# Designing a minibinder for a bacterial O-acetyl-ADP-ribose deacetylase

A tryptophan, the second of an adjacent pair in a loop rich in aromatic residues, is the most distinctive feature of this site on a bacterial O-acetyl-ADP-ribose deacetylase. A 63-residue helical minibinder lies against that loop and its neighbours. Every structure and outcome here comes from computer prediction, with no measurement of binding.

Target: MAAPTVELVAGDLLKQPVDVIVNSWNRNFIPWWLLLPQGVSGAIKRHAGTAPFRELSRAGIMPLGSAVLTSAGRLHFRGIIHVAGINLCWLASEYSIRQSTRNAVQLAVQQGFCSMGIPLIGAGSGGFPAERARLLILDELAQLKLKSPILVKVVTFAPEK

Starting binder: MSESEKDLLKDAVTEVYMKFLRRNGIDSVTPAEIRKGMDEDDENFAIALRNAKAILAEEAAQQ

The two are predicted to dock like this:
């Protein structure tokens, strides 16, 4: 049992050479045919198309902090792991950030993925301070005990050249 | 369910979503955009109805 290998990256989540990326999502209340103007999830939907979100809609309402795997649509990842990082009031919490991180990594390992990209869950539309979200994610990753190795890139937004 | 009953229920579901989105500061979505998906596919309608019921149930539990 081992902790994941963790790498801090400033860049574009959608350009990371990883098996899977995490979508910082809500509890899946939003109909798949709507595009909301949100950072990471908006970018994912624009580039992947609607197919992952149609798949996600069939999973139903997500418990806070839970994770669901879908296809990556038009993106070249092996999948997208959507996490319920914000509650009914559109707010993230320490609980939702820790549980989302834990459940996403555990799901990735369960599915045989060897690398993943995680954004700062809760920092954008969830209203949670980015520096604190980063520290919570890193602390949760350090506490994980996994059955197989995985590289986790914690990606903070920065424009790619 | 009759078509007129479906239509009334779709309007009710749309209202739940509009209230939920507006309360959370999302003003960019119209009732017509919400209705469109439900009108195009009965599965979309079923999913939207299920989700709207869940929103209402959780809101009631928070009071």
């Amino acid at each position: 049992m081992a902790a994941p290998t963790v790498e801090l990256v400033a860049g574009d989540l959608l350009k990371q050479p990883v098996d899977v990326i995490v979508n910082s999502w809500n509890r899946n209340f939003i109909p798949w045919w709507l595009l909301l103007p949100q950072g990471v999830s908006g970018a994912i939907k624009r580039h992947a198309g609607t197919a992952p979100f149609r798949e996600l809609s069939r999973a139903g309402i997500m418990p806070l902090g839970s994770a669901v795997l879908t296809s990556a649509g038009r993106l070249h990842f092996r999948g997208i792991i959507h996490v319920a990082g914000i509650n009914l009031c559109w707010l993230a919490s320490e609980y939702s950030i820790r549980q989302s991180t834990r459940n996403a990594v555990q799901l990735a390992v369960q599915q045989g993925f060897c690398s993943m990209g995680i954004p700062l869950i809760g920092a954008g539309s969830g209203g949670f301070p980015a520096e604190r979200a980063r520290l919570l994610i890193l602390d949760e990753l350090a506490q994980l005990k996994l059955k197989s190795p995985i590289l986790v890139k914690v990606v903070t937004f920065a424009p790619e050249k | 369910m009759s078509e007129s009953e479906k239509d009334l229920l779709k309007d009710a579901v749309t209202e739940v979503y509009m209230k939920f989105l507006r309360r959370n500061g999302i003003d960019s979505v119209t009732p017509a955009e919400i209705r469109k998906g439900m009108d195009e596919d009965d599965e979309n309608f079923a999913i939207a109805l299920r989700n709207a019921k869940a929103i209402l149930a959780e809101e009631a539990a928070q009071q």

That tryptophan is the target's W33. Each variant edits the binder and is compared with the template, the best design so far, which at first is the starting binder.

## 1. S28→E, M38→Q and E58→F

Binder S28 grazes target P37, M38 rests on target W33, and E58 forms a salt bridge with target R27. What happens when all three change?

Result: Predicted affinity decreases sharply. F58 gives up the salt bridge to lie against target L88 and C89, Q38 still meets W33, and E28 remains peripheral. No single edit can be blamed.

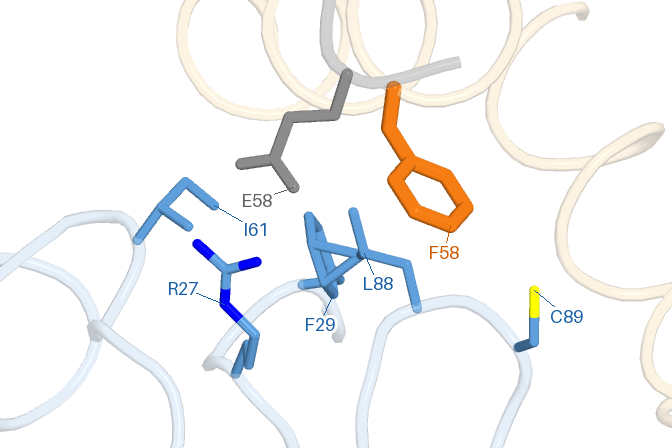
E58→F near target R27, L88 and C89, with the old side chain gray, the new one orange and target residues blue. Here and below, any dashes link polar atoms that lie close in one sampled model; a bond that most other predictions lack is treated as absent in the text.

## 2. N24→M

Binder N24 hydrogen-bonds to the target's L88 backbone and touches C89 and W90. How does methionine compare?

Result: Predicted affinity holds steady, and the template stays. M24 loses the hydrogen bond but still touches C89 and W90, so packing may be enough here.

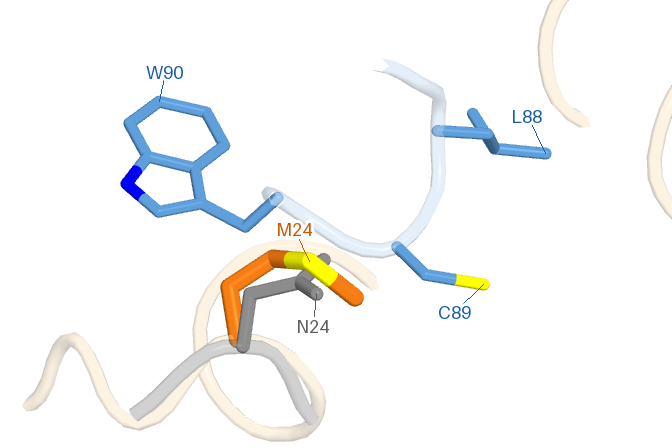
N24→M beside target L88, C89 and W90.

## 3. G37→K, M38→A and I55→M

Binder G37 and M38 lie by target W33, and I55 contacts target F29. What follows from changing them together?

Result: A large decrease in predicted affinity. K37 meets W33 and M55 keeps F29, but A38 loses contact and binder E33 loses its backbone hydrogen bond to W33. The fit around the tryptophan may be disturbed, though the edits cannot be separated.

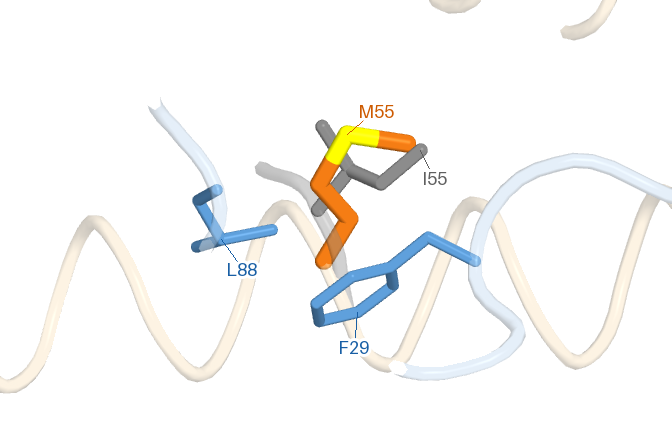
I55→M near target F29 and L88.

## 4. F20→Y

Binder F20 sits against target F29, L88 and W90. What does adding a hydroxyl do?

Result: Predicted affinity increases, and this variant becomes the template. Y20 packs against target F29, I30 and L88 and hydrogen-bonds to W90 and the L88 backbone, while binder N24 releases that backbone. Tyrosine probably suits a greasy patch that also offers polar partners.

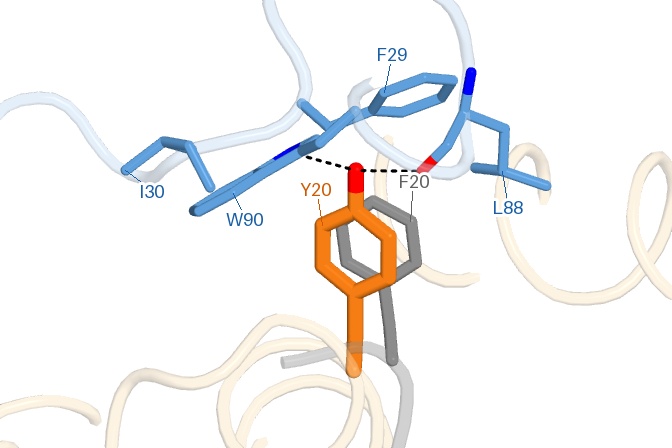
F20→Y among target F29, I30, L88 and W90.

## 5. L21→S

Binder L21 only brushes target I30, L34 and L36. How does serine fare there?

Result: Predicted affinity decreases steeply. S21 makes no lasting target contact. Such light contacts hardly explain the loss; leucine may also support the binder's fold.

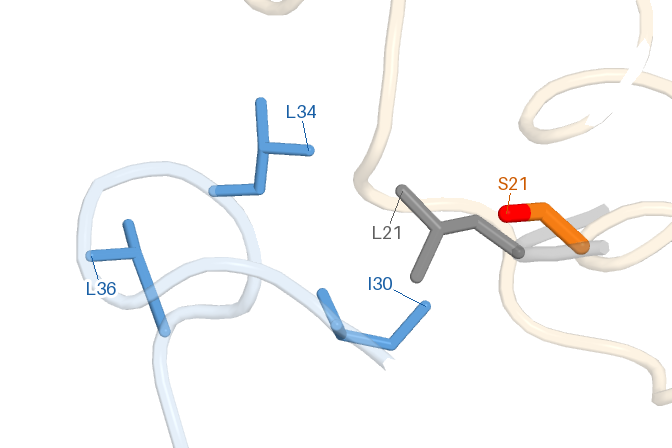
L21→S near target I30, L34 and L36.

## 6. G37→A, A54→V and E58→D

Binder G37 skims target W33, A54 touches target I61, and E58 pairs with target R27. What do three small changes of size do?

Result: The decrease in predicted affinity is large, and the binder cannot be placed with confidence. There are no reliable contacts to assign a cause.

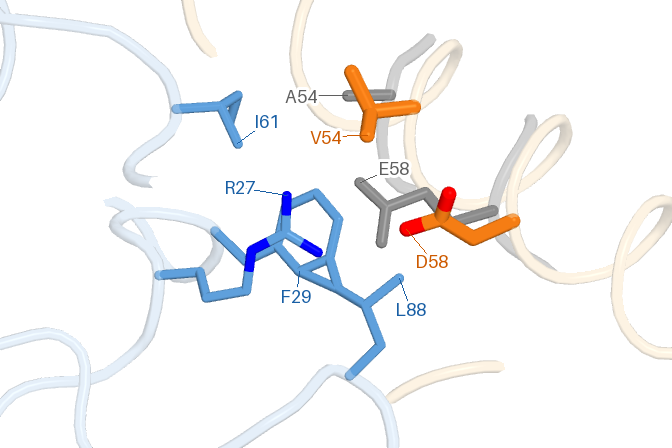
E58→D and A54→V near target R27, F29, I61 and L88.

## 7. N24→S

In the current template, binder N24 leans on target W90. What about a shorter polar residue?

Result: Predicted affinity decreases, although S24 touches W90 and hydrogen-bonds to it. Since methionine was neutral in the earlier template, size may matter more here than polarity.

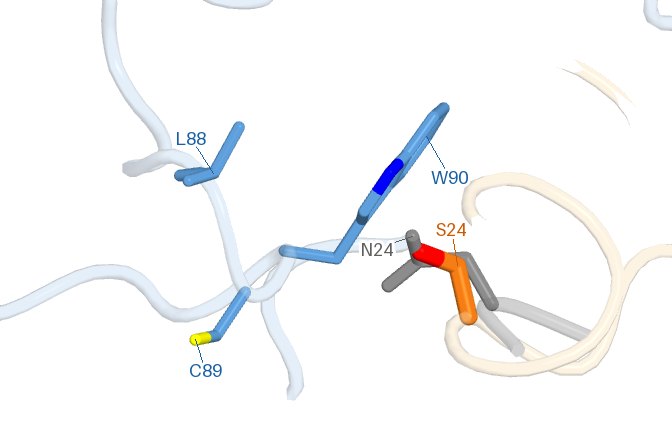
N24→S beside target L88, C89 and W90.

## 8. Y17→S

Binder Y17 covers target P31 and hydrogen-bonds to the target's F29 backbone. What happens with a hydroxyl but no ring?

Result: Predicted affinity decreases greatly. S17 keeps neither contact, probably because it is too short to reach the loop.

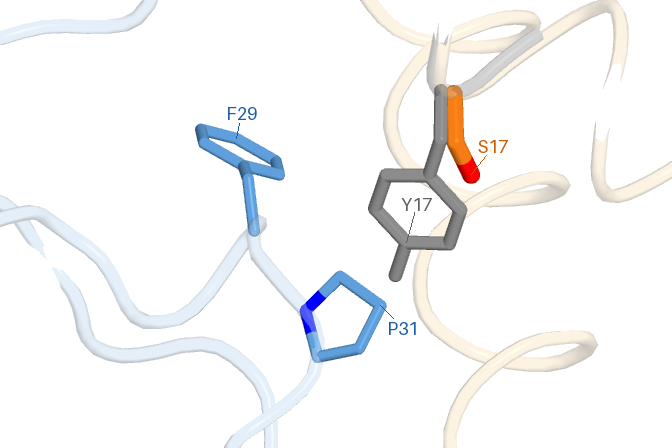
Y17→S near target F29 and P31.

## 9. Y20→A

Binder Y20 engages target F29, I30, L88 and W90. How does alanine compare?

Result: Again there is a large decrease in predicted affinity. A20 has no stable target contact. Binder N24 picks up hydrogen bonds to the target's L88 and W90 backbone, but these apparently cannot replace tyrosine's packing and bonding.

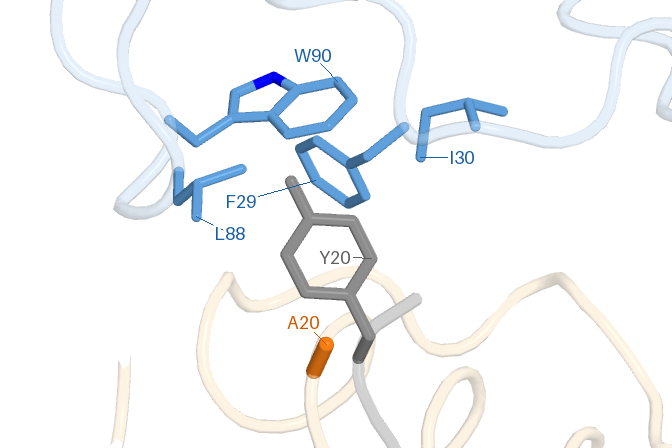
Y20→A among target F29, I30, L88 and W90.

## 10. N44→H

Binder N44 nestles against target W32 and W33 and hydrogen-bonds to W32. What does histidine do there?

Result: Predicted affinity decreases sharply. H44 touches both tryptophans but loses the hydrogen bond, and contacts around target F29 rearrange. The compact amide likely has a geometry the ring cannot match.

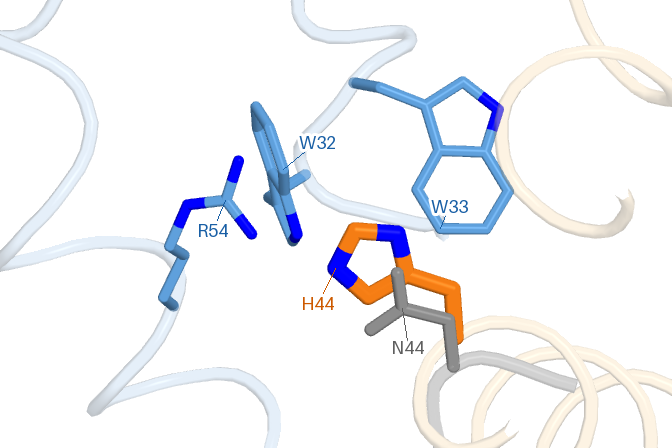
N44→H near target W32, W33 and R54.

## 11. E43→Q

Binder E43 forms a salt bridge with target R58. What is the effect of removing its charge?

Result: Predicted affinity decreases. Q43 is nearly the same shape but holds no target contact, which points to charge as the useful feature.

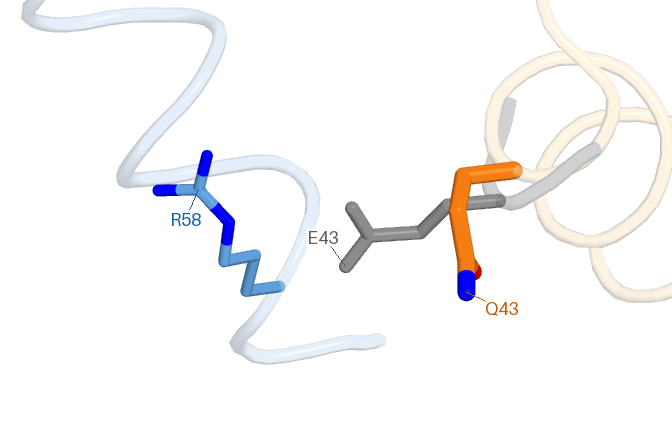
E43→Q beside target R58.

## 12. A48→R

Binder A48 lies just within reach of target W33. What does a long, charged side chain do?

Result: Predicted affinity decreases heavily, and no reliable binding arrangement emerges. Arginine may crowd the tryptophan, but that is conjecture.

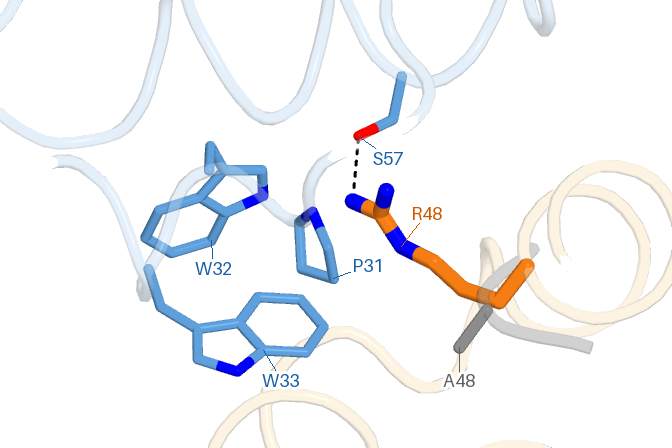
A48→R near target P31, W32, W33 and S57.

## 13. G37→M

Binder G37 makes only glancing contact with target W33. What if it gains a hydrophobic side chain?

Result: A steep decrease in predicted affinity follows. M37 contacts W33, but binder E33 and I34 both lose their backbone hydrogen bonds to it. Glycine probably leaves the room W33 needs, consistent with the lysine and alanine variants, though those carried other edits.

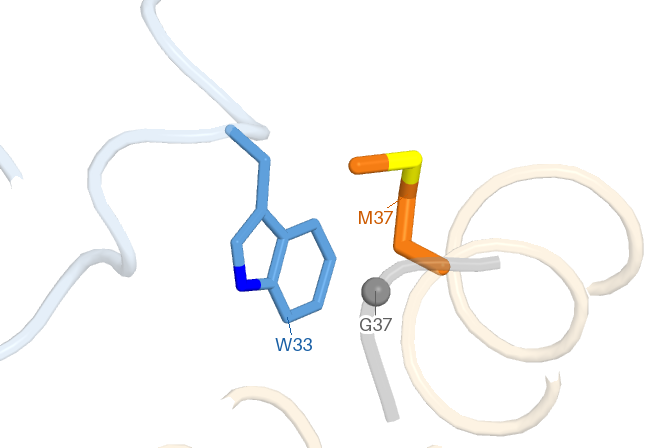
G37→M beside target W33.

## 14. Y17→M

Binder Y17 contacts target P31 and the F29 backbone. How does a flexible hydrophobic residue compare?

Result: Predicted affinity is essentially unchanged, and Y17 stays. M17 still covers P31, while binder N51 now hydrogen-bonds to the F29 backbone. Set beside the serine variant, this suggests that covering P31 matters more than tyrosine's hydrogen bond.

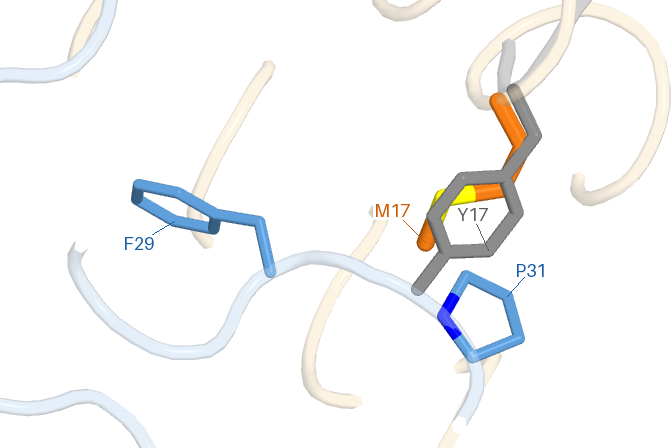
Y17→M near target F29 and P31.

## 15. Q62→N

Binder Q62, near the chain's end, brushes target L88 and C89. What does shortening it do?

Result: Predicted affinity stays level, and the edit is not kept. N62 only grazes L88, so this position probably contributes little.

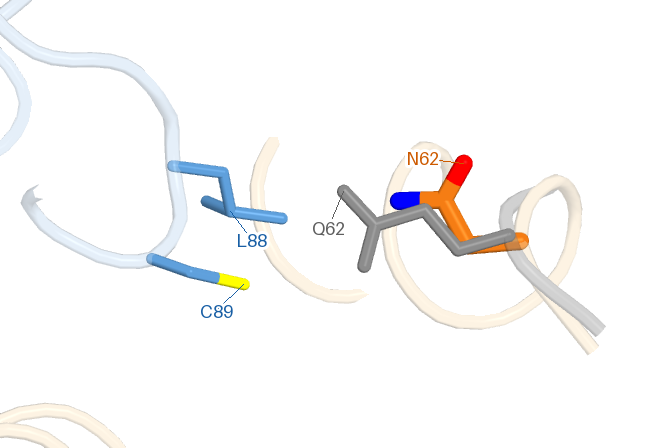
Q62→N near target L88 and C89.

## 16. M38→L, A54→F and I55→W

Binder M38 touches target W33, A54 touches target I61, and I55 touches target F29 and L88. How do leucine and two aromatic residues fare?

Result: Predicted affinity increases, and all three edits enter the template. L38 keeps W33, F54 spans I61 and L88, and W55 rests on F29. Binder D41 gains a salt bridge with target R54, while binder R50 and N51 lose hydrogen bonds to the target's S57 and N28 backbone. Better hydrophobic packing may be responsible, but no edit is isolated.

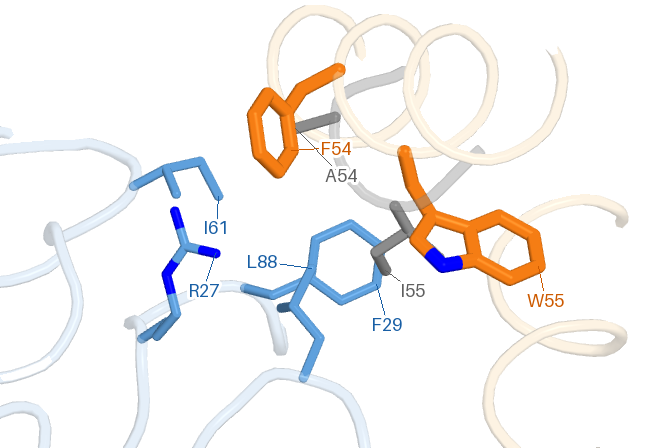
A54→F and I55→W near target R27, F29, I61 and L88.

## 17. F54→A

Binder F54 lies across target I61 and L88. What happens when it reverts to alanine?

Result: Predicted affinity is about the same, and F54 stays. A54 scarcely reaches I61, while binder E58 regains its salt bridge with target R27. The ring seems dispensable, so the preceding gain more likely comes from L38, W55 or both.

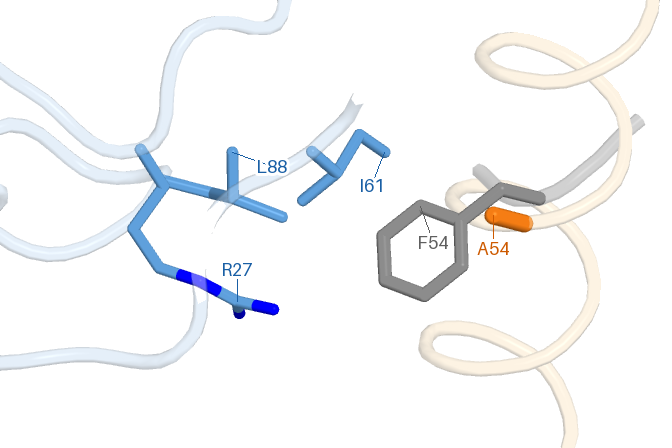
F54→A near target R27, I61 and L88.

## What the target wants

The best design is variant 16, carrying F20→Y, M38→L, A54→F and I55→W. Its predicted affinity exceeds the starting binder's, and its interface is modelled with confidence.

Final binder: MSESEKDLLKDAVTEVYMKYLRRNGIDSVTPAEIRKGLDEDDENFAIALRNAKFWLAEEAAQQ

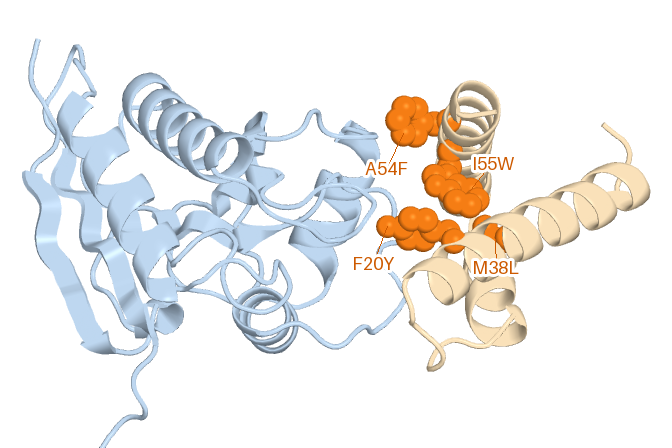
The final complex, with the target pale blue, the binder pale orange and side chains that differ from the start as orange spheres.

The predictions favor a close fit around target W32 and W33: glycine at binder position 37, alanine at 48, asparagine at 44, and intact hydrogen bonds from the binder backbone at 33 and 34. On the target's F29, I30, P31 and L88 patch, they favor tyrosine at binder position 20 and a large side chain, tyrosine or methionine, at 17. Leucine at 21 and an acid at 43, facing target R58, are also preferred.

Binder L38 and W55 are supported only as a pair, and positions 54 and 62 tolerate the alternatives tried. The predictions argue against adding bulk at binder positions 37, 44 and 48, truncating 17, 20, 21 or 24, and neutralizing 43.